# Designing a nanobody against FeoA

The target is a member of the FeoA family, small bacterial proteins associated with ferrous iron uptake.

Target sequence: MAELKLDDLRTGEKGKIVKILGNGSFRIRLMELGFVPGAEVKVVRYAPLKDPVEYEIKGYHITLRHEEAAQILVKKLD

Starting nanobody sequence: DVQLVESGGGLVQPGGSLRLSCAASESSFSLKAMAWYRQGPGEQRELVAVITSDGMAAYADSVKGRFTISRDNAKNMVYLLMSNLRPEDTAVYYCNRFRKDPWGQGTQVTVSS

The two are predicted to dock like this:
């Protein structure tokens, strides 16, 4: 199955978290927020300039820049 | 084993504000993400807000822009400042570590004219 970066998903698409690459503090914070293997994340909207992007995960919304979302590997859900 | 006590609920008019408090045991509080949840009449429990151990916050879409979660790790406290309250915010509010089941009695918030 193909792995994608989270920032490759378009509005309305969903992914299942595989892992977070990132540095120690960013990765730790996202894991605290439930960005763990198997968690489902959905793209809610792109900002007008296409960055940042709003996501829904674990019952909350969070905004990530493309460079941040690119550190999160997912498998796209159909 | 962390003990959590919610307080600060009450009856408030639509458009009003209320601040909830959550007192936690000292042991591992500062190392954990904490959250507020709510359960309205006949509804499933839902996440309201979450805050990381170092203060990064995120919110359910229904409360974003109106509610603010904060923490004071020195006092082992978590707070939820609720502004511009609506009747739909009526619920029992619970605090706990993020993704742990609520275990306290909660604090009732009722928004009614």
């Amino acid at each position: 199955m193909a792995e994608l970066k989270l920032d490759d998903l378009r509005t309305g698409e969903k992914g299942k978290i595989v892992k977070i690459l990132g540095n120690g503090s960013f990765r730790i914070r996202l894991m605290e927020l439930g960005f763990v293997p198997g968690a489902e994340v959905k793209v809610v909207r792109y900002a007008p300039l296409k960055d940042p992007v709003e996501y829904e995960i674990k019952g909350y919304h969070i905004t990530l820049r493309h460079e941040e979302a690119a550190q999160i590997l997912v498998k796209k859900l159909d | 084993d962390v003990q959590l006590v919610e307080s600060g609920g009450g009856l408030v008019q639509p458009g009003g504000s209320l601040r909830l408090s959550c007192a936690a045991s000292e042991s591992s509080f500062s190392l954990k993400a904490m959250a507020w949840y709510r359960q309205g009449p006949g509804e499933q429990r839902e996440l309201v807000a979450v805050i990381t151990s170092d203060g990064m916050a995120a919110y359910a879409d229904s409360v974003k822009g109106r509610f603010t979660i904060s923490r004071d790790n020195a006092k082992n406290m978590v707070y939820l400042l609720m502004s511009n309250l609506r009747p739909e915010d009526t619920a029992v509010y619970y605090c706990n570590r993020f993704r742990k089941d609520p275990w306290g009695q909660g604090t009732q918030v009722t928004v009614s004219s």

The site spans a helix carrying Arg29, Glu32 and Leu33, a loop with Lys58, and a strand with Tyr60, His61 and Ile62. The nanobody meets it mainly through CDR2, helped by CDR3 and the framework. Numbering runs sequentially along each chain, without an antibody scheme.

All structures and outcomes here come from computation, and none is measured. Each trial modifies the best design so far, called the reference.

## 1. Y59Q+F98V

Predicted affinity after Y59Q+F98V stands far below that of the starting design. Originally, binder Tyr59 makes a backbone hydrogen bond with target His61, and binder Phe98 rests against target Leu33 and Tyr60. The variant has no reliable pose. Valine may cover that hydrophobic patch poorly, but either substitution could be responsible.

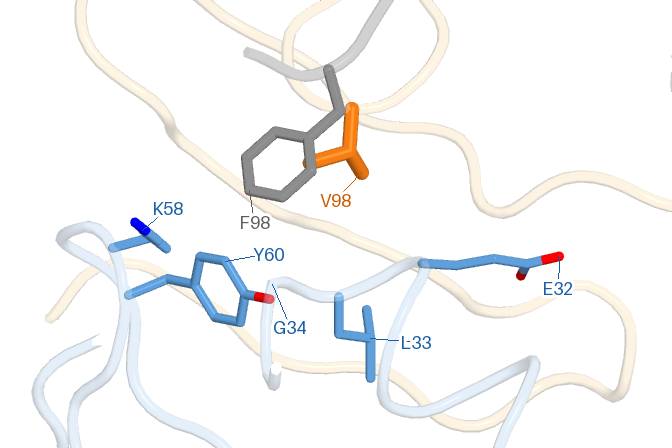
F98V, with the old side chain in gray, the new one in orange, and target residues including Leu33, Lys58 and Tyr60 in blue. Throughout, dashed lines are the polar contacts of just the one model drawn; the text goes by what most predictions agree on, which may be fewer bonds.

## 2. M56F+D101T

With M56F+D101T, the binder is predicted to bind much more strongly, and it becomes the reference. Like methionine before it, binder Phe56 touches target Arg29, Leu33 and Ile62, and its rigid ring may fill that space better. Binder Asp54 stops packing against Arg29 but keeps their salt bridge. CDR3 position 101 has no lasting contact in either form, making Phe56 the likelier contributor.

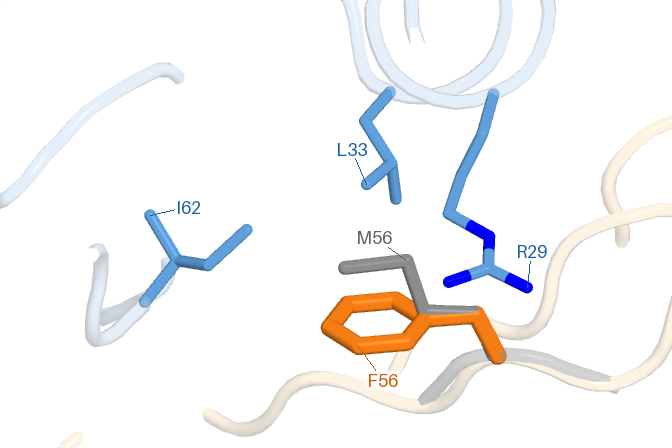
M56F beside target Arg29, Leu33 and Ile62.

## 3. T52I+Y59Q

Following T52I+Y59Q, the binder is expected to bind far less tightly than the reference. Binder Thr52 lies against Glu32 and Leu33 of the target helix, where isoleucine may be too bulky. No dependable pose emerges, and the change at 59 could also matter.

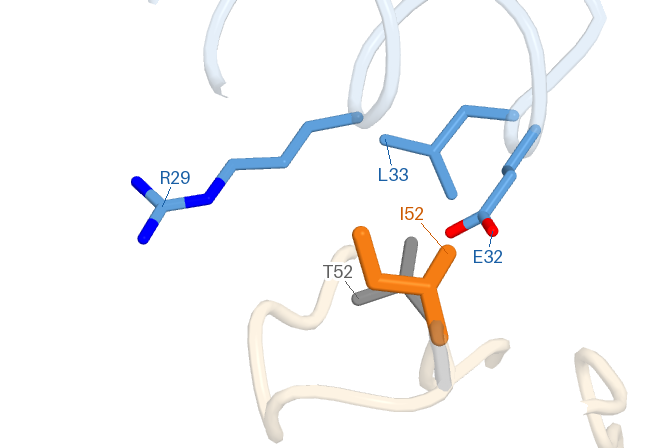
T52I beside target Arg29, Glu32 and Leu33.

## 4. T52N+Y59N

The T52N+Y59N variant's affinity is estimated to be far lower than the reference's. Its placement is uncertain. The substitutions would put a polar amide beside target Leu33 and remove the ring from the residue paired with target His61, and either might be costly.

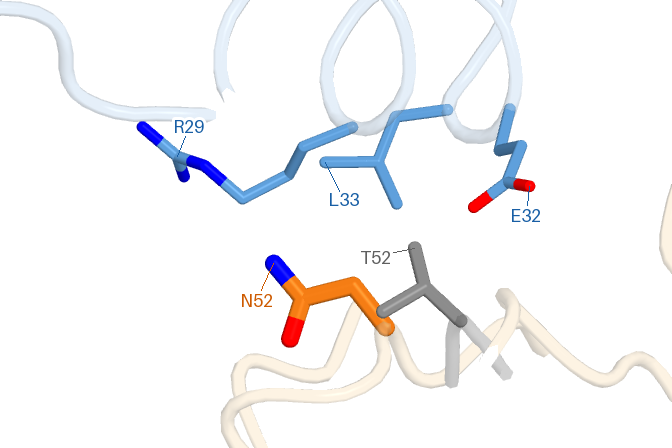
T52N near target Arg29, Glu32 and Leu33.

## 5. T52Q+R99E

For T52Q+R99E, the prediction is a large loss of affinity. Binder Arg99 sits near the similarly positive target Lys58, so glutamate should suit that spot. Yet no convincing complex forms, perhaps because the longer Gln52 crowds the target helix.

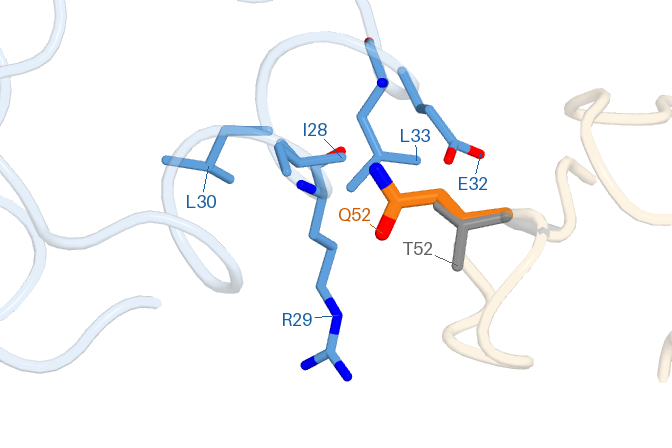
T52Q overlaid on the reference pose, with target Arg29, Glu32 and Leu33.

## 6. V50I+Y59T

Computed affinity after V50I+Y59T falls far below the reference's. Binder Ile50 still touches target Leu33 and Tyr60, and binder Thr59 keeps the backbone bond to target His61. In CDR3, however, Phe98 loses target Tyr60 and Arg99 stops packing against target Lys58. These CDR2 changes may therefore disturb the fit of another loop.

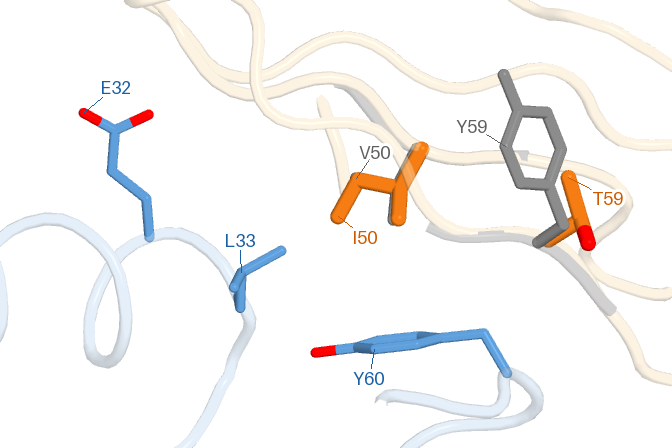
V50I+Y59T with target Glu32, Leu33 and Tyr60.

## 7. S53R+A58G

With S53R+A58G, modelled binding is much weaker than for the reference, and the pose is unresolved. Binder Ser53 hydrogen-bonds to target Glu32 through both backbone and side chain, while binder Ala58 touches target Tyr60. Arginine complements the glutamate's charge but may spoil that close geometry, and glycine gives up a packing methyl group.

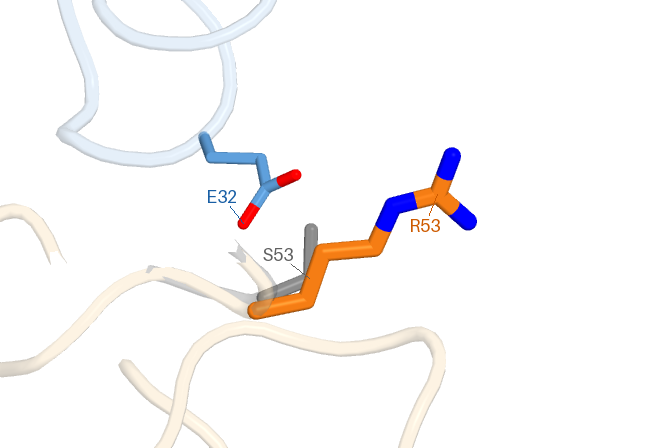
S53R overlaid on the reference pose, with target Glu32.

## 8. T52D+Y59N

Following T52D+Y59N, the binder is expected to hold the target far less tightly. Aspartate would bring a negative charge to where binder Thr52 meets target Glu32 and Leu33. Repulsion is plausible, though there is no trustworthy pose and binder Tyr59 changes too.

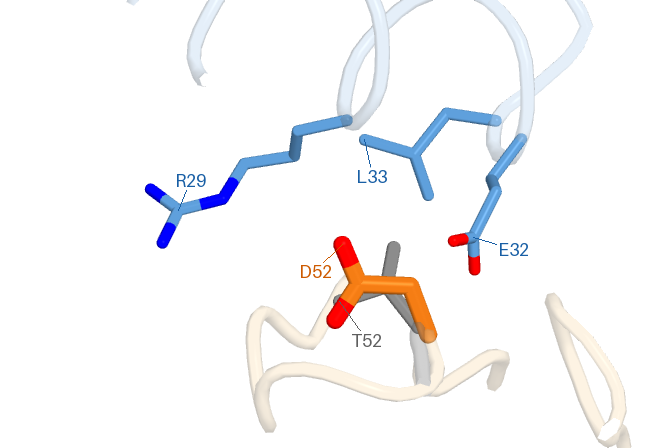
T52D overlaid on the reference pose, with target Arg29, Glu32 and Leu33.

## 9. K32P+V50A

The K32P+V50A variant's estimated affinity is much lower than the reference's, with no settled pose. Binder Lys32 only grazes target Glu32, but proline could distort CDR1. Alanine could also leave a gap where binder Val50 meets target Leu33 and Tyr60.

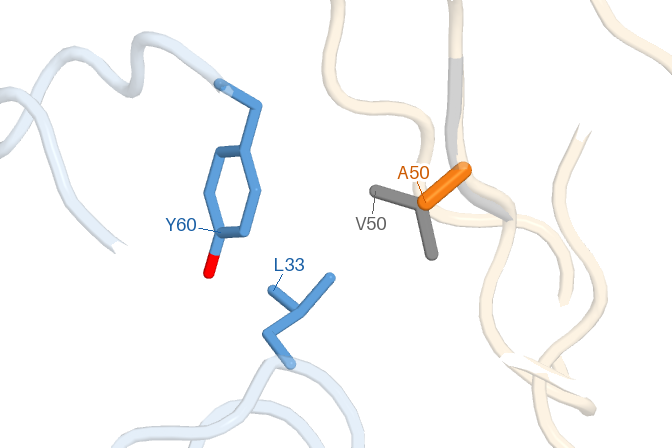
V50A overlaid on the reference pose, with target Leu33 and Tyr60.

## 10. A33H+V50F

A33H+V50F brings a large predicted loss of affinity. In the reference, binder Ala33 sits against target Glu32, and binder Val50 against target Leu33 and Tyr60. The variant cannot be placed reliably, possibly because one or both rings need more room than these positions offer.

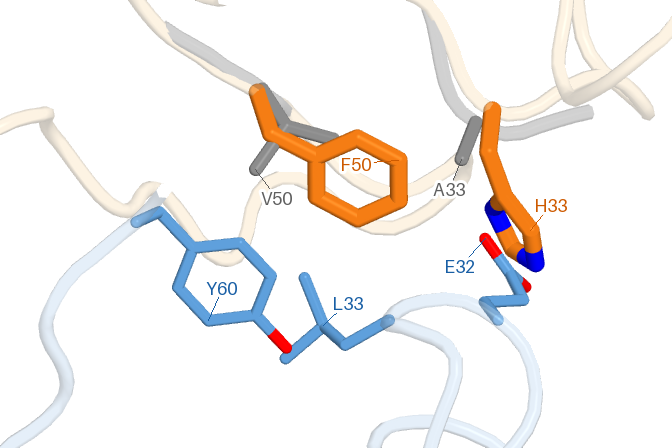
A33H+V50F overlaid on the reference pose, with target Glu32, Leu33 and Tyr60.

## 11. D54T+F56Y

Predicted affinity after D54T+F56Y stands far below the reference's. Binder Thr54 cannot replace aspartate's salt bridge to target Arg29, and binder Ala33 loses contact with target Glu32. Binder Tyr56 keeps the same partners as phenylalanine. The missing charge pair is a likely cause, although the added hydroxyl may also suit this largely hydrophobic spot poorly.

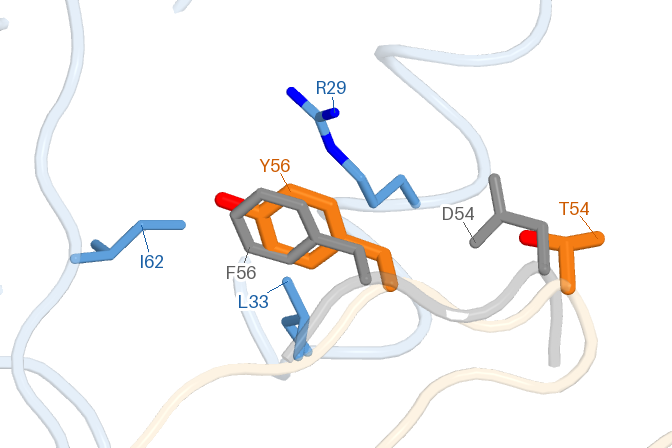
D54T+F56Y with target Arg29, Leu33 and Ile62.

## 12. F56D+Y59Q

With F56D+Y59Q, the binder is computed to bind much more weakly and finds no clear pose. Aspartate would replace the ring covering target Leu33 and Ile62 with a charge that is costly to bury, even near target Arg29. The share due to Y59Q is unknown.

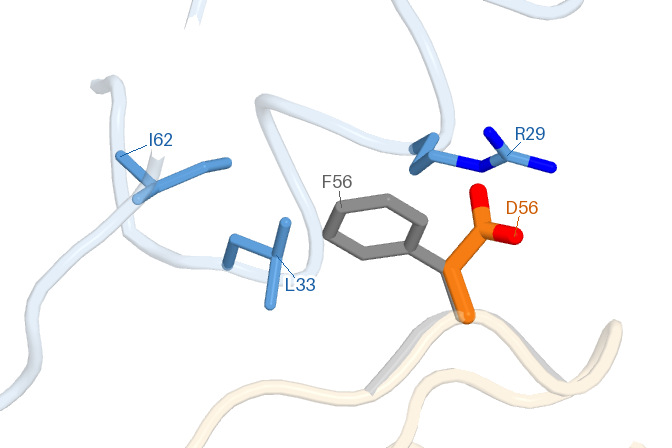
F56D overlaid on the reference pose, with target Arg29, Leu33 and Ile62.

## 13. K32T+A58Y

Following K32T+A58Y, binding is expected to be far looser than for the reference. Binder Lys32 is peripheral, whereas binder Ala58 lies directly against target Tyr60. Tyrosine may not fit there, but the modelled complex is too uncertain to confirm it.

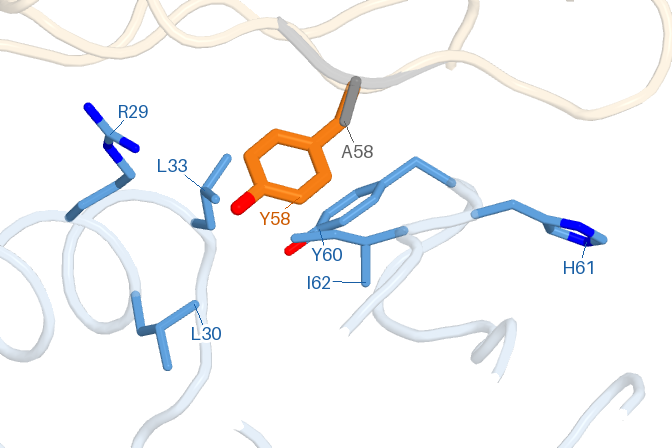
A58Y overlaid on the reference pose, with target Leu33, Tyr60, His61 and Ile62.

## 14. T52S+F56M

The T52S+F56M variant's affinity is estimated to be lower than the reference's. Binder Ser52 keeps target Leu33 but loses Glu32. Binder Met56 retains the ring's partners and adds target Leu30, while binder Asp54 again packs against target Arg29. These contacts alone do not explain the decline, though it agrees with trial 2 in suggesting a preference for phenylalanine.

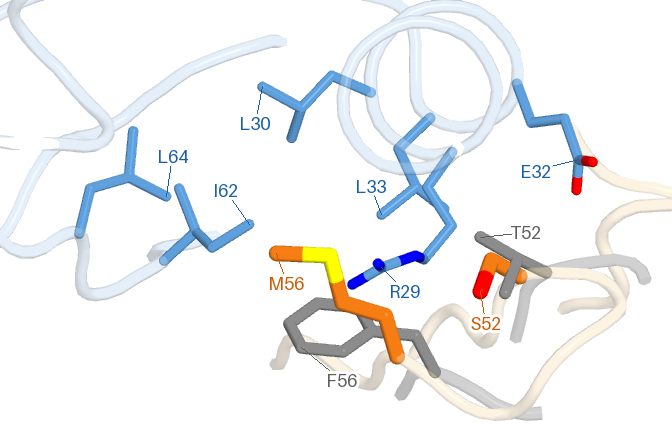
T52S+F56M with target Arg29, Leu30, Glu32, Leu33 and Ile62.

## 15. L31G+R99E

For L31G+R99E, the prediction is a gain of affinity, and both substitutions enter the reference. Binder Glu99 forms a salt bridge with target Lys58, replacing a pairing of like charges, and binder Phe98 now touches that lysine too. In CDR1, Gly31 brushes target Glu32, where leucine had no stable contact.

The charge reversal is the most natural explanation, though glycine may contribute. It also suggests that T52Q was the liability in trial 5.

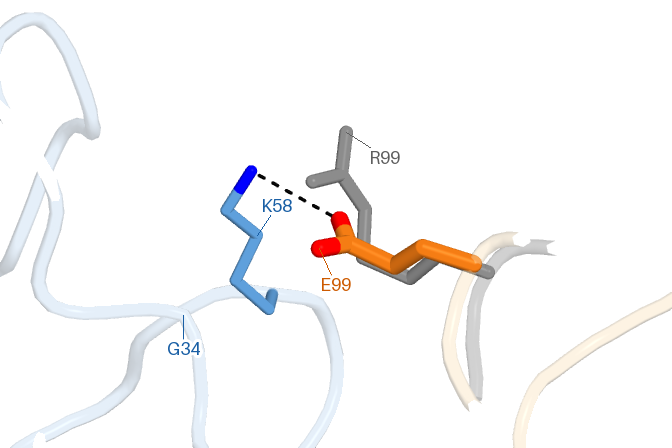
R99E beside target Gly34 and Lys58.

## 16. K32N+T52A

Computed affinity after K32N+T52A stands above that of the reference, which this variant replaces. Binder Asn32, like lysine, only skims target Glu32. Binder Thr52, by now touching target Arg29, Glu32 and Leu33, gives way to an alanine that touches only Leu33.

Binder Asp54 regains its packing against target Arg29, so the smaller residue may let CDR2 settle better, although neither substitution is tested alone. The gain comes despite binder Lys64 approaching the positive target Arg45.

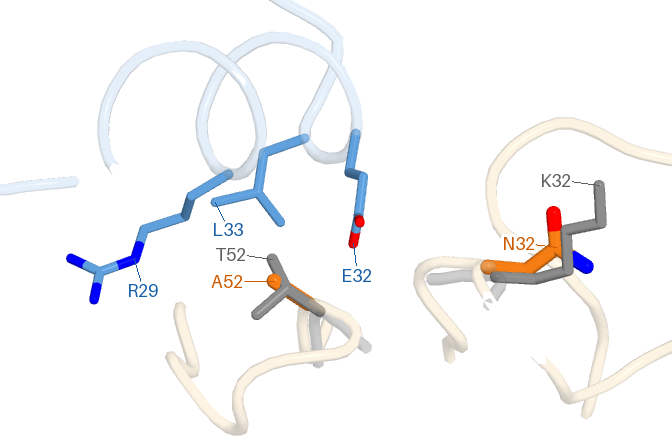
K32N+T52A with target Arg29, Glu32 and Leu33.

## 17. A33Y+F56W

With A33Y+F56W, the binder is predicted to bind far more weakly than the reference, and no credible pose results. Both side chains grow, one against target Glu32 and the other against target Arg29, Leu33 and Ile62. Crowding at either position is plausible.

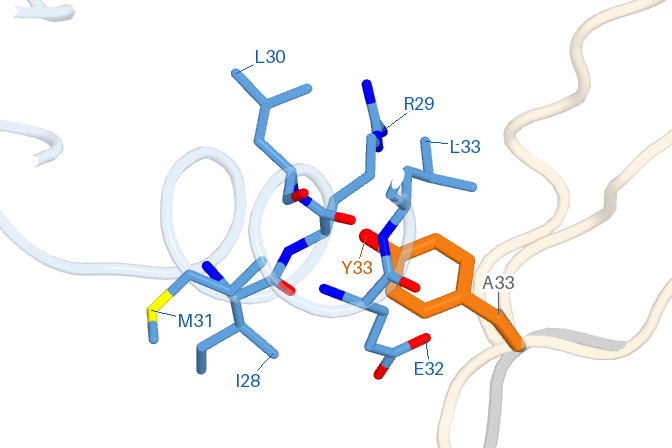
A33Y overlaid on the reference pose, with target residues Ile28 through Leu33.

## What this target wants

The best design comes from trial 16 and carries L31G+K32N+T52A+M56F+R99E+D101T. Its interface is modelled with confidence, and its predicted affinity is far above the starting design's.

Final sequence: DVQLVESGGGLVQPGGSLRLSCAASESSFSGNAMAWYRQGPGEQRELVAVIASDGFAAYADSVKGRFTISRDNAKNMVYLLMSNLRPEDTAVYYCNRFEKTPWGQGTQVTVSS

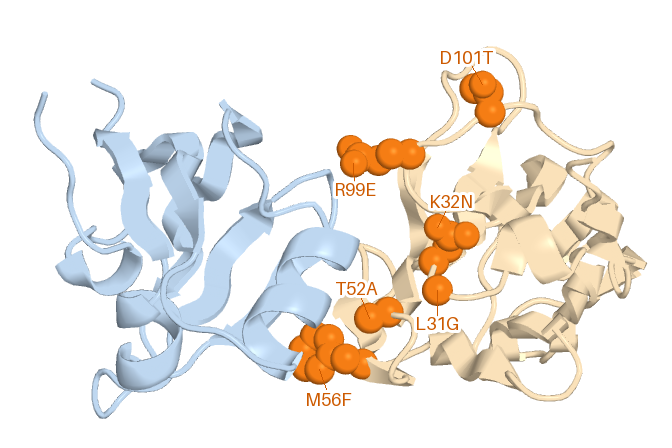
The final complex, with the target in pale blue, the binder in pale orange, and side chains that differ from the start as orange spheres.

Because the substitutions come in pairs, preferences at single positions are inferences. The predictions favor a fitted hydrophobic cover over target Leu33, Tyr60 and Ile62, supplied by binder Leu47, Val50, Phe56, Ala58 and Phe98.

Around it, they favor acidic binder residues at 54 and 99, facing target Arg29 and Lys58, and a small hydrogen-bonding residue at 53 for target Glu32. Binder Tyr59 is worth keeping: every variant replacing it fares much worse, although its backbone bond to target His61 does not explain why.

The predictions also favor alanine at binder positions 33 and 52, against the target helix. They argue against extra bulk at 33, 50, 52 or 58, a charge at 56, and shrinking the hydrophobic side chains at 50 or 98.